The target, a zinc-ribbon domain-containing protein from Dermabacter: MTPEISSQWHPTKNGNLRLADVSPESRRMVWWRDPVCGHEFQATPRERDKYERWRYPVCHTILDSLAYHYPEVAEEWSPDNPLSSWEIRPNTSQLAEPPLWVCKNDPAHVWRAMPAARVNGS

The starting design, a 69-residue minibinder: SRRLRRRLRQLRRLLAELTDPILRRLWERDRATDPNVAPLSFEEFARHARRVVQHDIREVERAIRREAQ

Folding the sequences together gives this model.
């Protein structure tokens, strides 16, 4: 398990069971706590080890978003877009068309670009 | 520092933009696909989501205070 996932071991709800006592392949339901948002949940170590480390409960919703990862880029996300910058990932390829952006210094300056181009500078 | 104060302003703005209509859309999307979100009420989901940004705000505030010493 990665350090990020290991840090989510619930401090009290697992009793005497410790992270070192379970294998990454264990199907034992154990308690986790997100150290940032406080969400307490049960999952097996196997499930935690198999998924992308960004996909934690409510935190993955926020931690996956363009708004969270690149707030300076998200300042230029147009309110005319059908989705908010909280609803998309920085590397998404699943948009029907490149979203609208509005220059923070000139609101008449509007353009379209994929989020990946904005965050990568290409 | 100017970078930290700029980040703090950006995070505060993003927290203000993380409104209940946006959070309801996120909650509805994620509860349909994520068993860790499915048991959460909207109020629990919204509280946890805002805490992520609030945590970052507090961490930037602490960093600013440390640099001022």
């Amino acid at each position: 398990m990665t350090p990020e996932i290991s840090s989510q071991w619930h401090p009290t709800k697992n009793g005497n069971l410790r992270l070192a006592d379970v294998s990454p392949e264990s199907r034992r339901m154990v308690w986790w706590r997100d150290p940032v948002c406080g969400h307490e949940f049960q999952a097996t170590p196997r499930e935690r080890d198999k998924y992308e480390r960004w996909r934690y409960p409510v935190c993955h919703t926020i931690l996956d978003s363009l708004a969270y990862h690149y707030p300076e880029v998200a300042e230029e996300w147009s309110p005319d877009n059908p989705l908010s910058s909280w609803e998309i990932r920085p590397n998404t390829s699943q948009l029907a068309e490149p979203p609208l952006w509005v220059c923070k210094n000139d609101p008449a300056h509007v353009w379209r670009a994929m989020p990946a181009a904005r965050v990568n500078g290409s | 520092s100017r970078r930290l104060r700029r980040r703090l302003r950006q995070l505060r703005r993003l927290l203000a933009e993380l409104t209940d209509p946006i959070l309801r859309r996120l909650w509805e999307r994620d509860r349909a696909t994520d068993p860790n979100v499915a048991p959460l009420s909207f109020e629990e989901f919204a509280r946890h989501a805002r805490r992520v940004v609030q945590h970052d705000i507090r961490e930037v505030e602490r960093a600013i205070r440390r640099e001022a010493q």

The site includes a target strand from Gly38 to Phe41, a largely hydrophobic helical patch from Val58 to Tyr68, and nearby Trp86 and Glu87. The binder meets it with three helices and their connecting loops. All structures and binding outcomes here are computed predictions, untested by experiment. Each variant makes its swaps in the parent, the best binder so far.

## Position 30

Binder Asp30 hydrogen-bonds to target Thr61. What happens with histidine in place of Asp30?

Predicted binding is weaker, and the parent stands. The histidine lies against target Val58, which probably fails to repay the lost hydrogen bond.

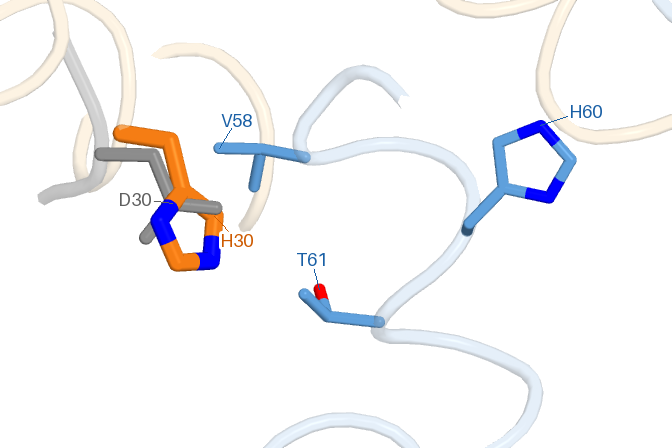
Histidine (orange) in place of Asp30 (gray), with target Val58, His60 and Thr61 in blue. Dashes in these pictures mark polar contacts in a single prediction; some don't hold up in repeat predictions, and the text doesn't count them.

## Position 52

Binder Val52 sits among target Cys59, Ile62 and Leu63. Does threonine in place of Val52, similar in shape but polar, make a difference?

The swap is predicted to be neutral and is not kept. Threonine loses Ile62 but still touches the others, suggesting that this position need not be wholly hydrophobic.

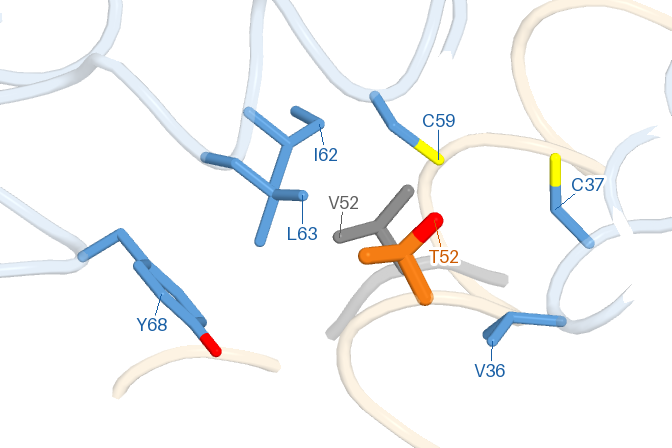
Threonine in place of Val52, near target Cys59, Ile62 and Leu63.

## Positions 14 and 34

Binder Leu14 touches target Ala67, Pro71 and Trp86, while loop residue Asp34 grazes target Pro57 and His60. What of phenylalanine in place of Leu14 and leucine in place of Asp34?

Predicted binding is far weaker, so both are dropped. The ring trades Pro71 for target Ile62 and Tyr68, and Leu34 finds no lasting partner. Binder Ala49 loses Ile62, perhaps through crowding, but either swap could be responsible.

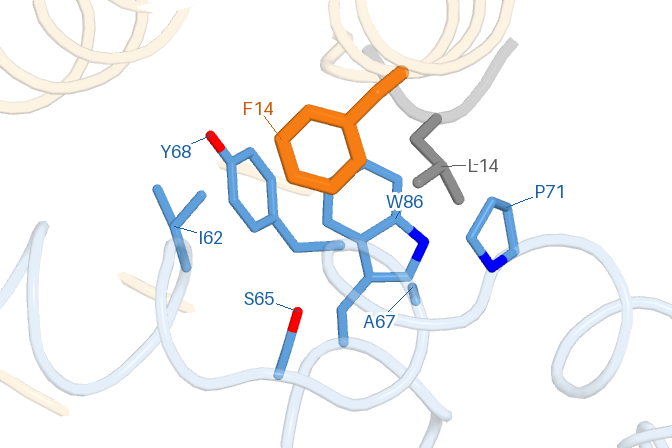
Phenylalanine in place of Leu14, near target Ile62, Ala67, Tyr68 and Trp86.

## Positions 14 and 30

Suppose phenylalanine in place of Leu14, beside target Pro71, comes instead with glutamate in place of Asp30, the partner of target Thr61. How does that pair fare?

It is predicted to diminish binding, and the parent stays. Glutamate preserves the hydrogen bond, while phenylalanine again leaves Pro71 for target Tyr68. Suspicion falls on the ring, though it is never tested alone.

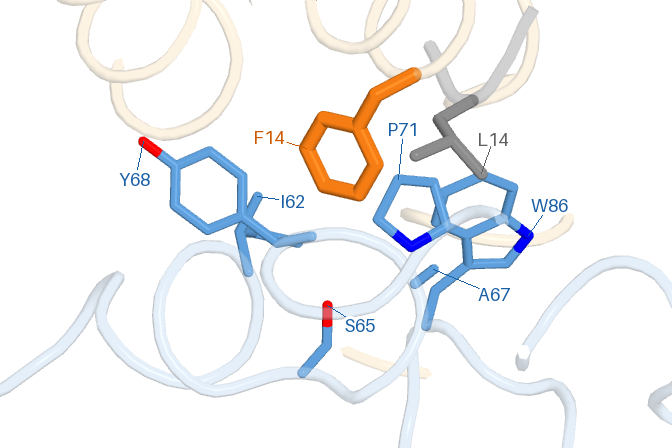
Phenylalanine in place of Leu14, with target Ala67, Tyr68, Pro71 and Trp86.

## Position 52 again

Return to the contact with target Cys59, Ile62 and Leu63. What does a long, charged side chain do there, with arginine in place of Val52?

Predicted binding is about unchanged, and valine stays. Arginine keeps Cys59 and reaches target Val36 and Tyr56, which may offset the contacts it gives up.

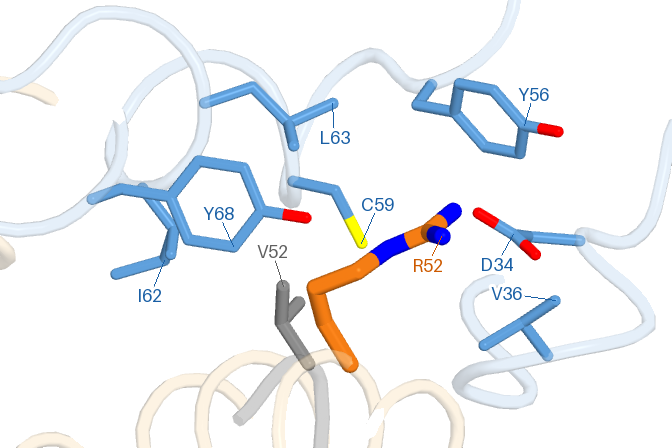
Arginine in place of Val52, near target Val36, Tyr56 and Cys59.

## Positions 40 and 49

Leu40 in the binder's loop rests on target His39, and Ala49 in its third helix meets target Ile62. What follows from alanine in place of Leu40 and valine in place of Ala49?

The pair is predicted to be strongly deleterious and is discarded. Val49 still meets Ile62, but Ala40 loses His39 and the binder shifts. Shortening the leucine plausibly removes a support.

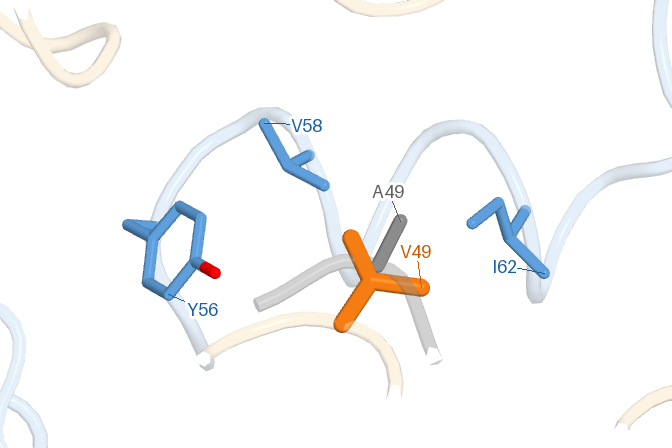
Valine in place of Ala49, near target Tyr56, Val58 and Ile62.

## Position 14

In the binder's first helix, Leu14 makes nonpolar contact with target Ala67, Pro71 and Trp86. How would glutamine in place of Leu14 do?

It is predicted to boost binding, and this variant becomes the parent. Glutamine hydrogen-bonds to the backbone of target Ala67 and Tyr68 while staying against Trp86, to which binder Glu17 now bonds. The amide apparently satisfies backbone groups that leucine cannot.

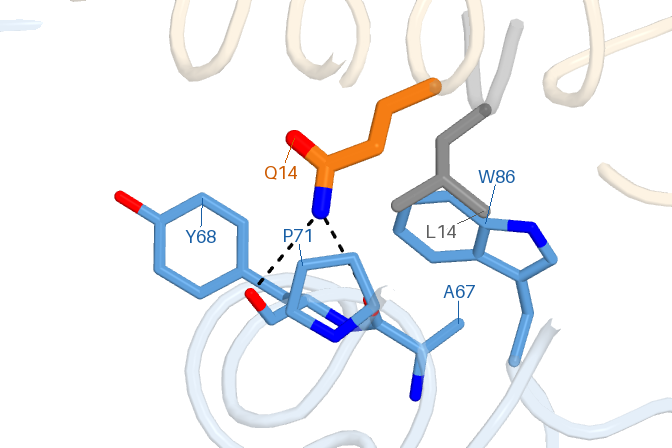
Glutamine in place of Leu14, with target Ala67, Tyr68, Pro71 and Trp86.

## Positions 25 and 51

Binder Arg25 forms a salt bridge with target Glu87 and bonds to the backbone of target Pro82; binder Arg51 bonds to that of target Cys37. What about tyrosine in place of Arg25 and phenylalanine in place of Arg51?

Predicted binding is much weaker, and both arginines stay. The variant cannot be placed reliably on the target, so its contacts are unknown. Losing the arginines' polar bonds is a plausible cause.

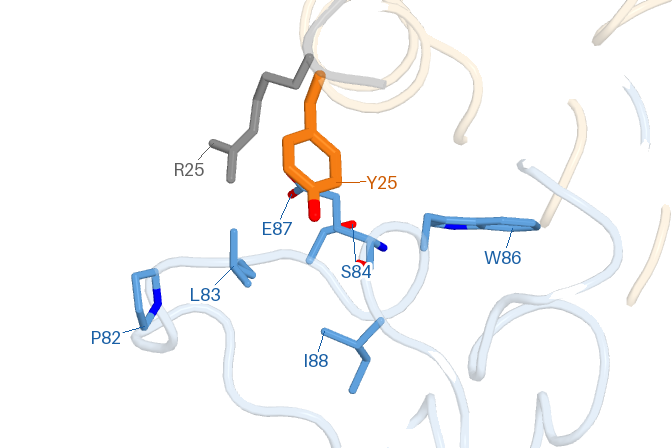
Tyrosine in place of Arg25, overlaid on the parent's pose near target Pro82 and Glu87.

## Positions 14 and 40

Binder Gln14 bonds to the target backbone, and binder Leu40 leans on target His39. What comes of lysine in place of Gln14 with methionine in place of Leu40?

Together they are predicted to diminish binding, and neither is kept. Methionine holds His39 and adds target Val58. Lysine forfeits the backbone bonds, and binder Glu17 loses target Trp86, making position 14 the likelier cause.

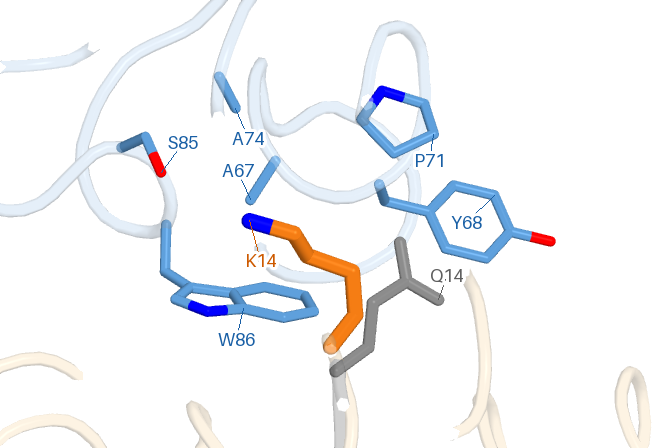
Lysine in place of Gln14, near target Ala67, Pro71 and Trp86.

## Positions 29 and 34

Binder Arg29 bonds to the backbone of target Glu87, while binder Asp34 only brushes target Pro57. Where do valine in place of Arg29 and glutamate in place of Asp34 lead?

To weaker predicted binding, so the parent remains. Glu34 gains a hydrogen bond to target His60, but Val29 has no stable contact and binder Asp30 loses its bond to target Thr61. The losses seem to outweigh the gain.

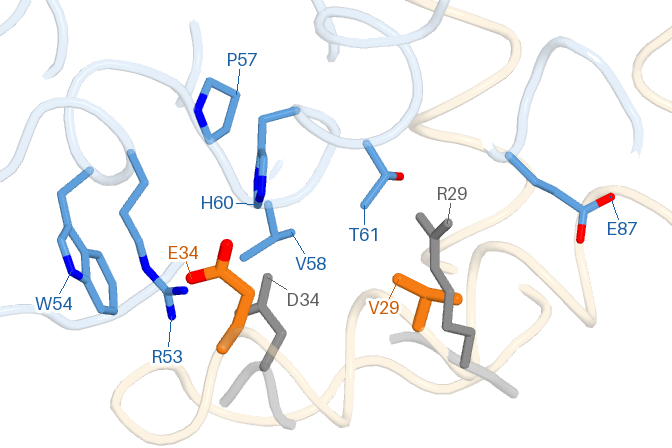
Valine in place of Arg29 and glutamate in place of Asp34, with target His60, Thr61 and Glu87.

## Positions 36 and 48

Binder Asn36 touches target Phe41 and bonds through its backbone to target His39. Binder His48 bonds to the backbone of target Cys37 and touches target His39 and Val58. What do alanine in place of Asn36 and tyrosine in place of His48 bring?

The pair is predicted to be beneficial, and both enter the parent. Alanine keeps the old contacts and adds target Pro57. Tyrosine gives up the hydrogen bond but also covers target Gly38. A closer fit along the strand may explain the gain.

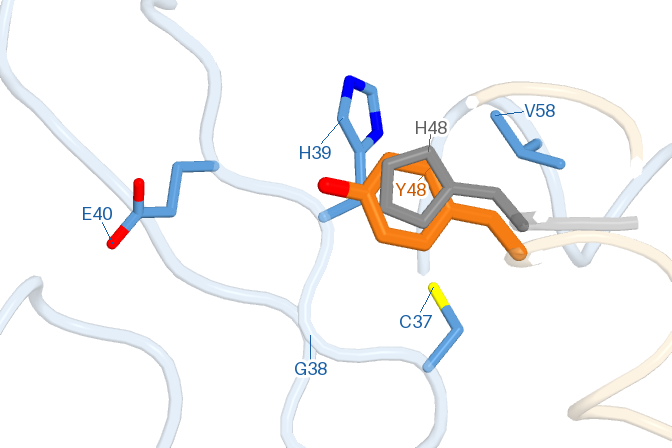
Tyrosine in place of His48, with target Cys37, Gly38, His39 and Val58.

## Position 30 again

Binder Asp30 still hydrogen-bonds to target Thr61. How does histidine in place of Asp30 behave in this parent?

Again it is predicted to be deleterious and is set aside. Histidine touches Thr61 without bonding to it, consistent with that bond being useful.

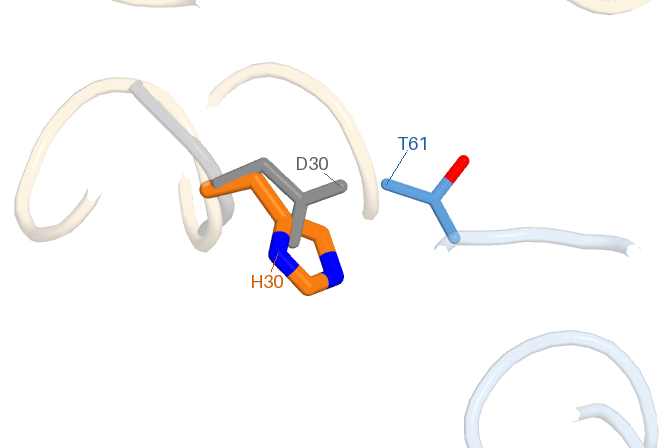
Histidine in place of Asp30, beside target Thr61.

## Positions 30 and 53

Binder Val53 scarcely reaches target Ile62. What if leucine in place of Val53 accompanies histidine in place of Asp30, opposite target Thr61?

Predicted binding is stronger, and both swaps carry forward. His30 still only touches Thr61, but Leu53 reaches target Tyr68 and Trp86. Since histidine alone sets this same parent back, the credit goes to leucine, which probably fills space beside those rings.

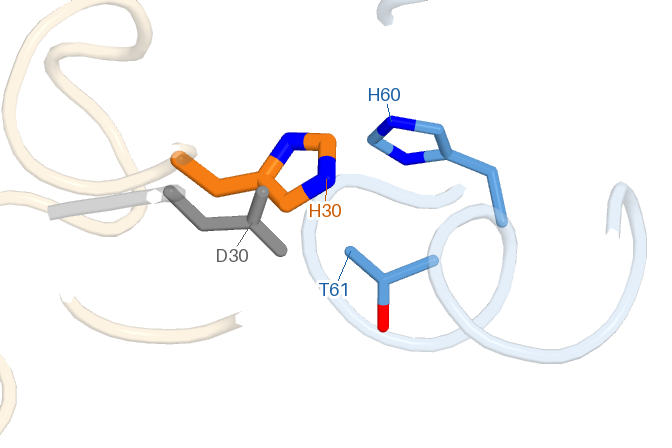
Histidine in place of Asp30, with target His60 and Thr61.

## Position 33

Thr33, in the binder's second helix, has no consistent contact with the target. Does phenylalanine in place of Thr33 matter?

It is predicted to diminish binding sharply and is rejected. The ring finds no partner either. Binder Gln14 loses its bond to target Tyr68, but the contacts do not explain so large a drop.

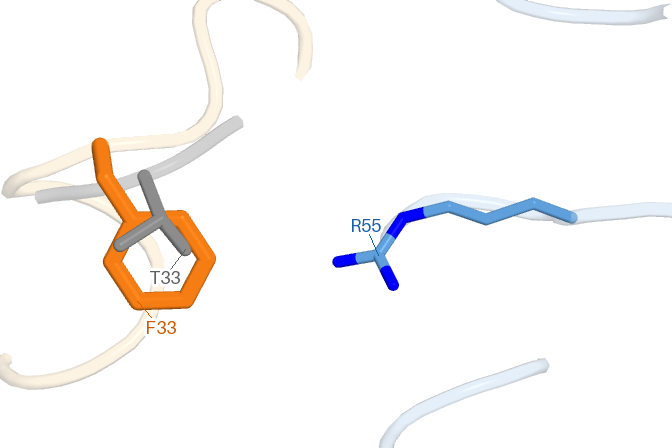
Phenylalanine in place of Thr33, with target Arg55.

## Positions 40 and 49 again

Binder Leu40 and Ala49 still meet target His39 and Ile62, respectively. How about alanine in place of Leu40, now with leucine in place of Ala49?

Predicted binding is far weaker, and the parent holds. Leu49 adds target Val58, but Ala40 lets go of His39, the binder moves, and its Ala36 loses target His39, Phe41 and Pro57. The loop seems to have lost its footing.

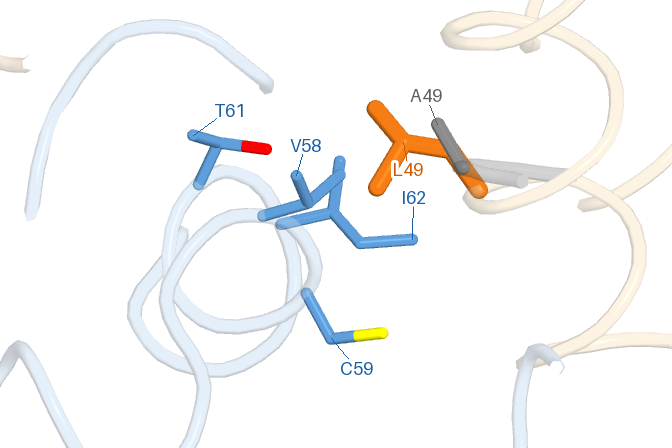
Leucine in place of Ala49, near target Val58 and Ile62.

## Position 26

Leu26, in the binder's second helix, lies against target Glu87. What would tryptophan in place of Leu26 do?

The swap is predicted to be highly deleterious, so leucine stays. Tryptophan adds target Thr61 and Ile62, but binder Leu18 loses Ile62 and binder Arg25 loses its salt bridge to Glu87. The bulky ring probably displaces useful neighbors.

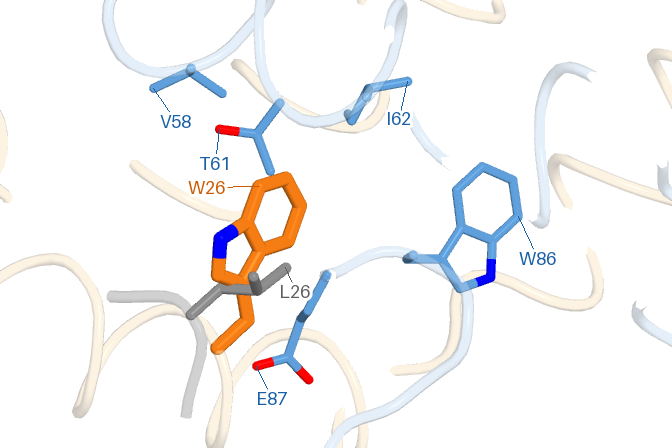
Tryptophan in place of Leu26, with target Thr61, Ile62 and Glu87.

## Position 40

So far binder Leu40, against target His39, has changed only alongside other residues. What does threonine in place of Leu40 do alone?

Predicted binding is much weaker, and the swap is dropped. Threonine loses His39, the binder shifts, and its Ala36 detaches again. With the alanine variants, this suggests that the loop needs a long side chain here.

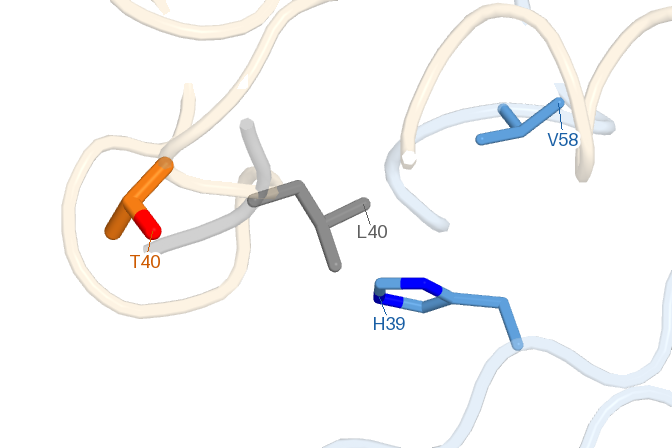
Threonine in place of Leu40, near target His39 and Val58.

## Positions 14 and 36

Binder Gln14 bonds to target Ala67 and Tyr68, and binder Ala36 rests on target Phe41 and Pro57. What if the starting residues return, with leucine in place of Gln14 and asparagine in place of Ala36?

This is predicted to diminish binding, and the parent is retained. Asparagine exchanges Pro57 for a bond to the backbone of target Gln42. Leucine cannot make glutamine's hydrogen bonds, a likely cost given their earlier comparison.

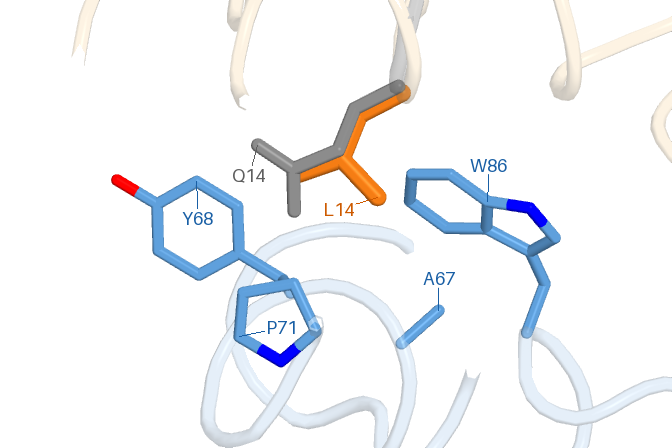
Leucine in place of Gln14, with target Ala67, Tyr68 and Trp86.

## What the target wants

The best design overall: SRRLRRRLRQLRRQLAELTDPILRRLWERHRATDPAVAPLSFEEFARYARRVLQHDIREVERAIRREAQ

It carries Gln14, His30, Ala36, Tyr48 and Leu53, and its predicted binding is far stronger than the starting design's.

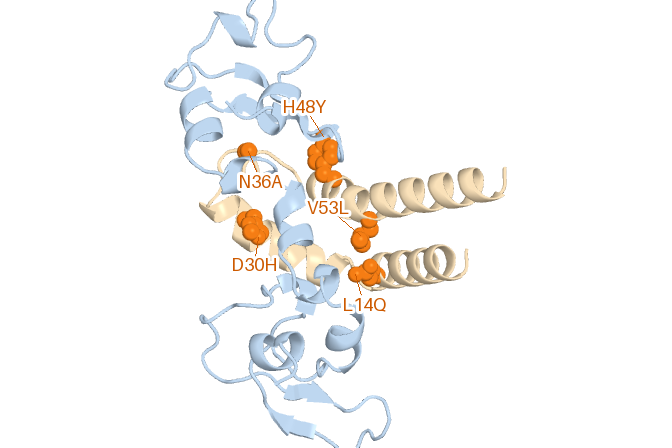
The final complex, with the target pale blue, the binder pale orange and the changed side chains as orange spheres.

The predictions favor glutamine at binder position 14, bonding to the backbone of target Ala67 and Tyr68, and leucine at 53, against target Tyr68 and Trp86. Along the target strand, they favor a long hydrophobic side chain at binder position 40, with alanine at 36 and tyrosine at 48 as a pair. The binder's arginines at 25, 29 and 51 appear worth keeping for their bonds to target Glu87 and Cys37, though none is tested alone. At binder position 30, aspartate is preferred in direct comparisons, although histidine is carried along. Position 52 tolerates threonine or arginine.

The predictions argue against short side chains at 40, bulky rings at 26 and 33, and probably phenylalanine or lysine at 14. Larger residues at 49 remain an open question, since they appear only when Leu40 is also lost.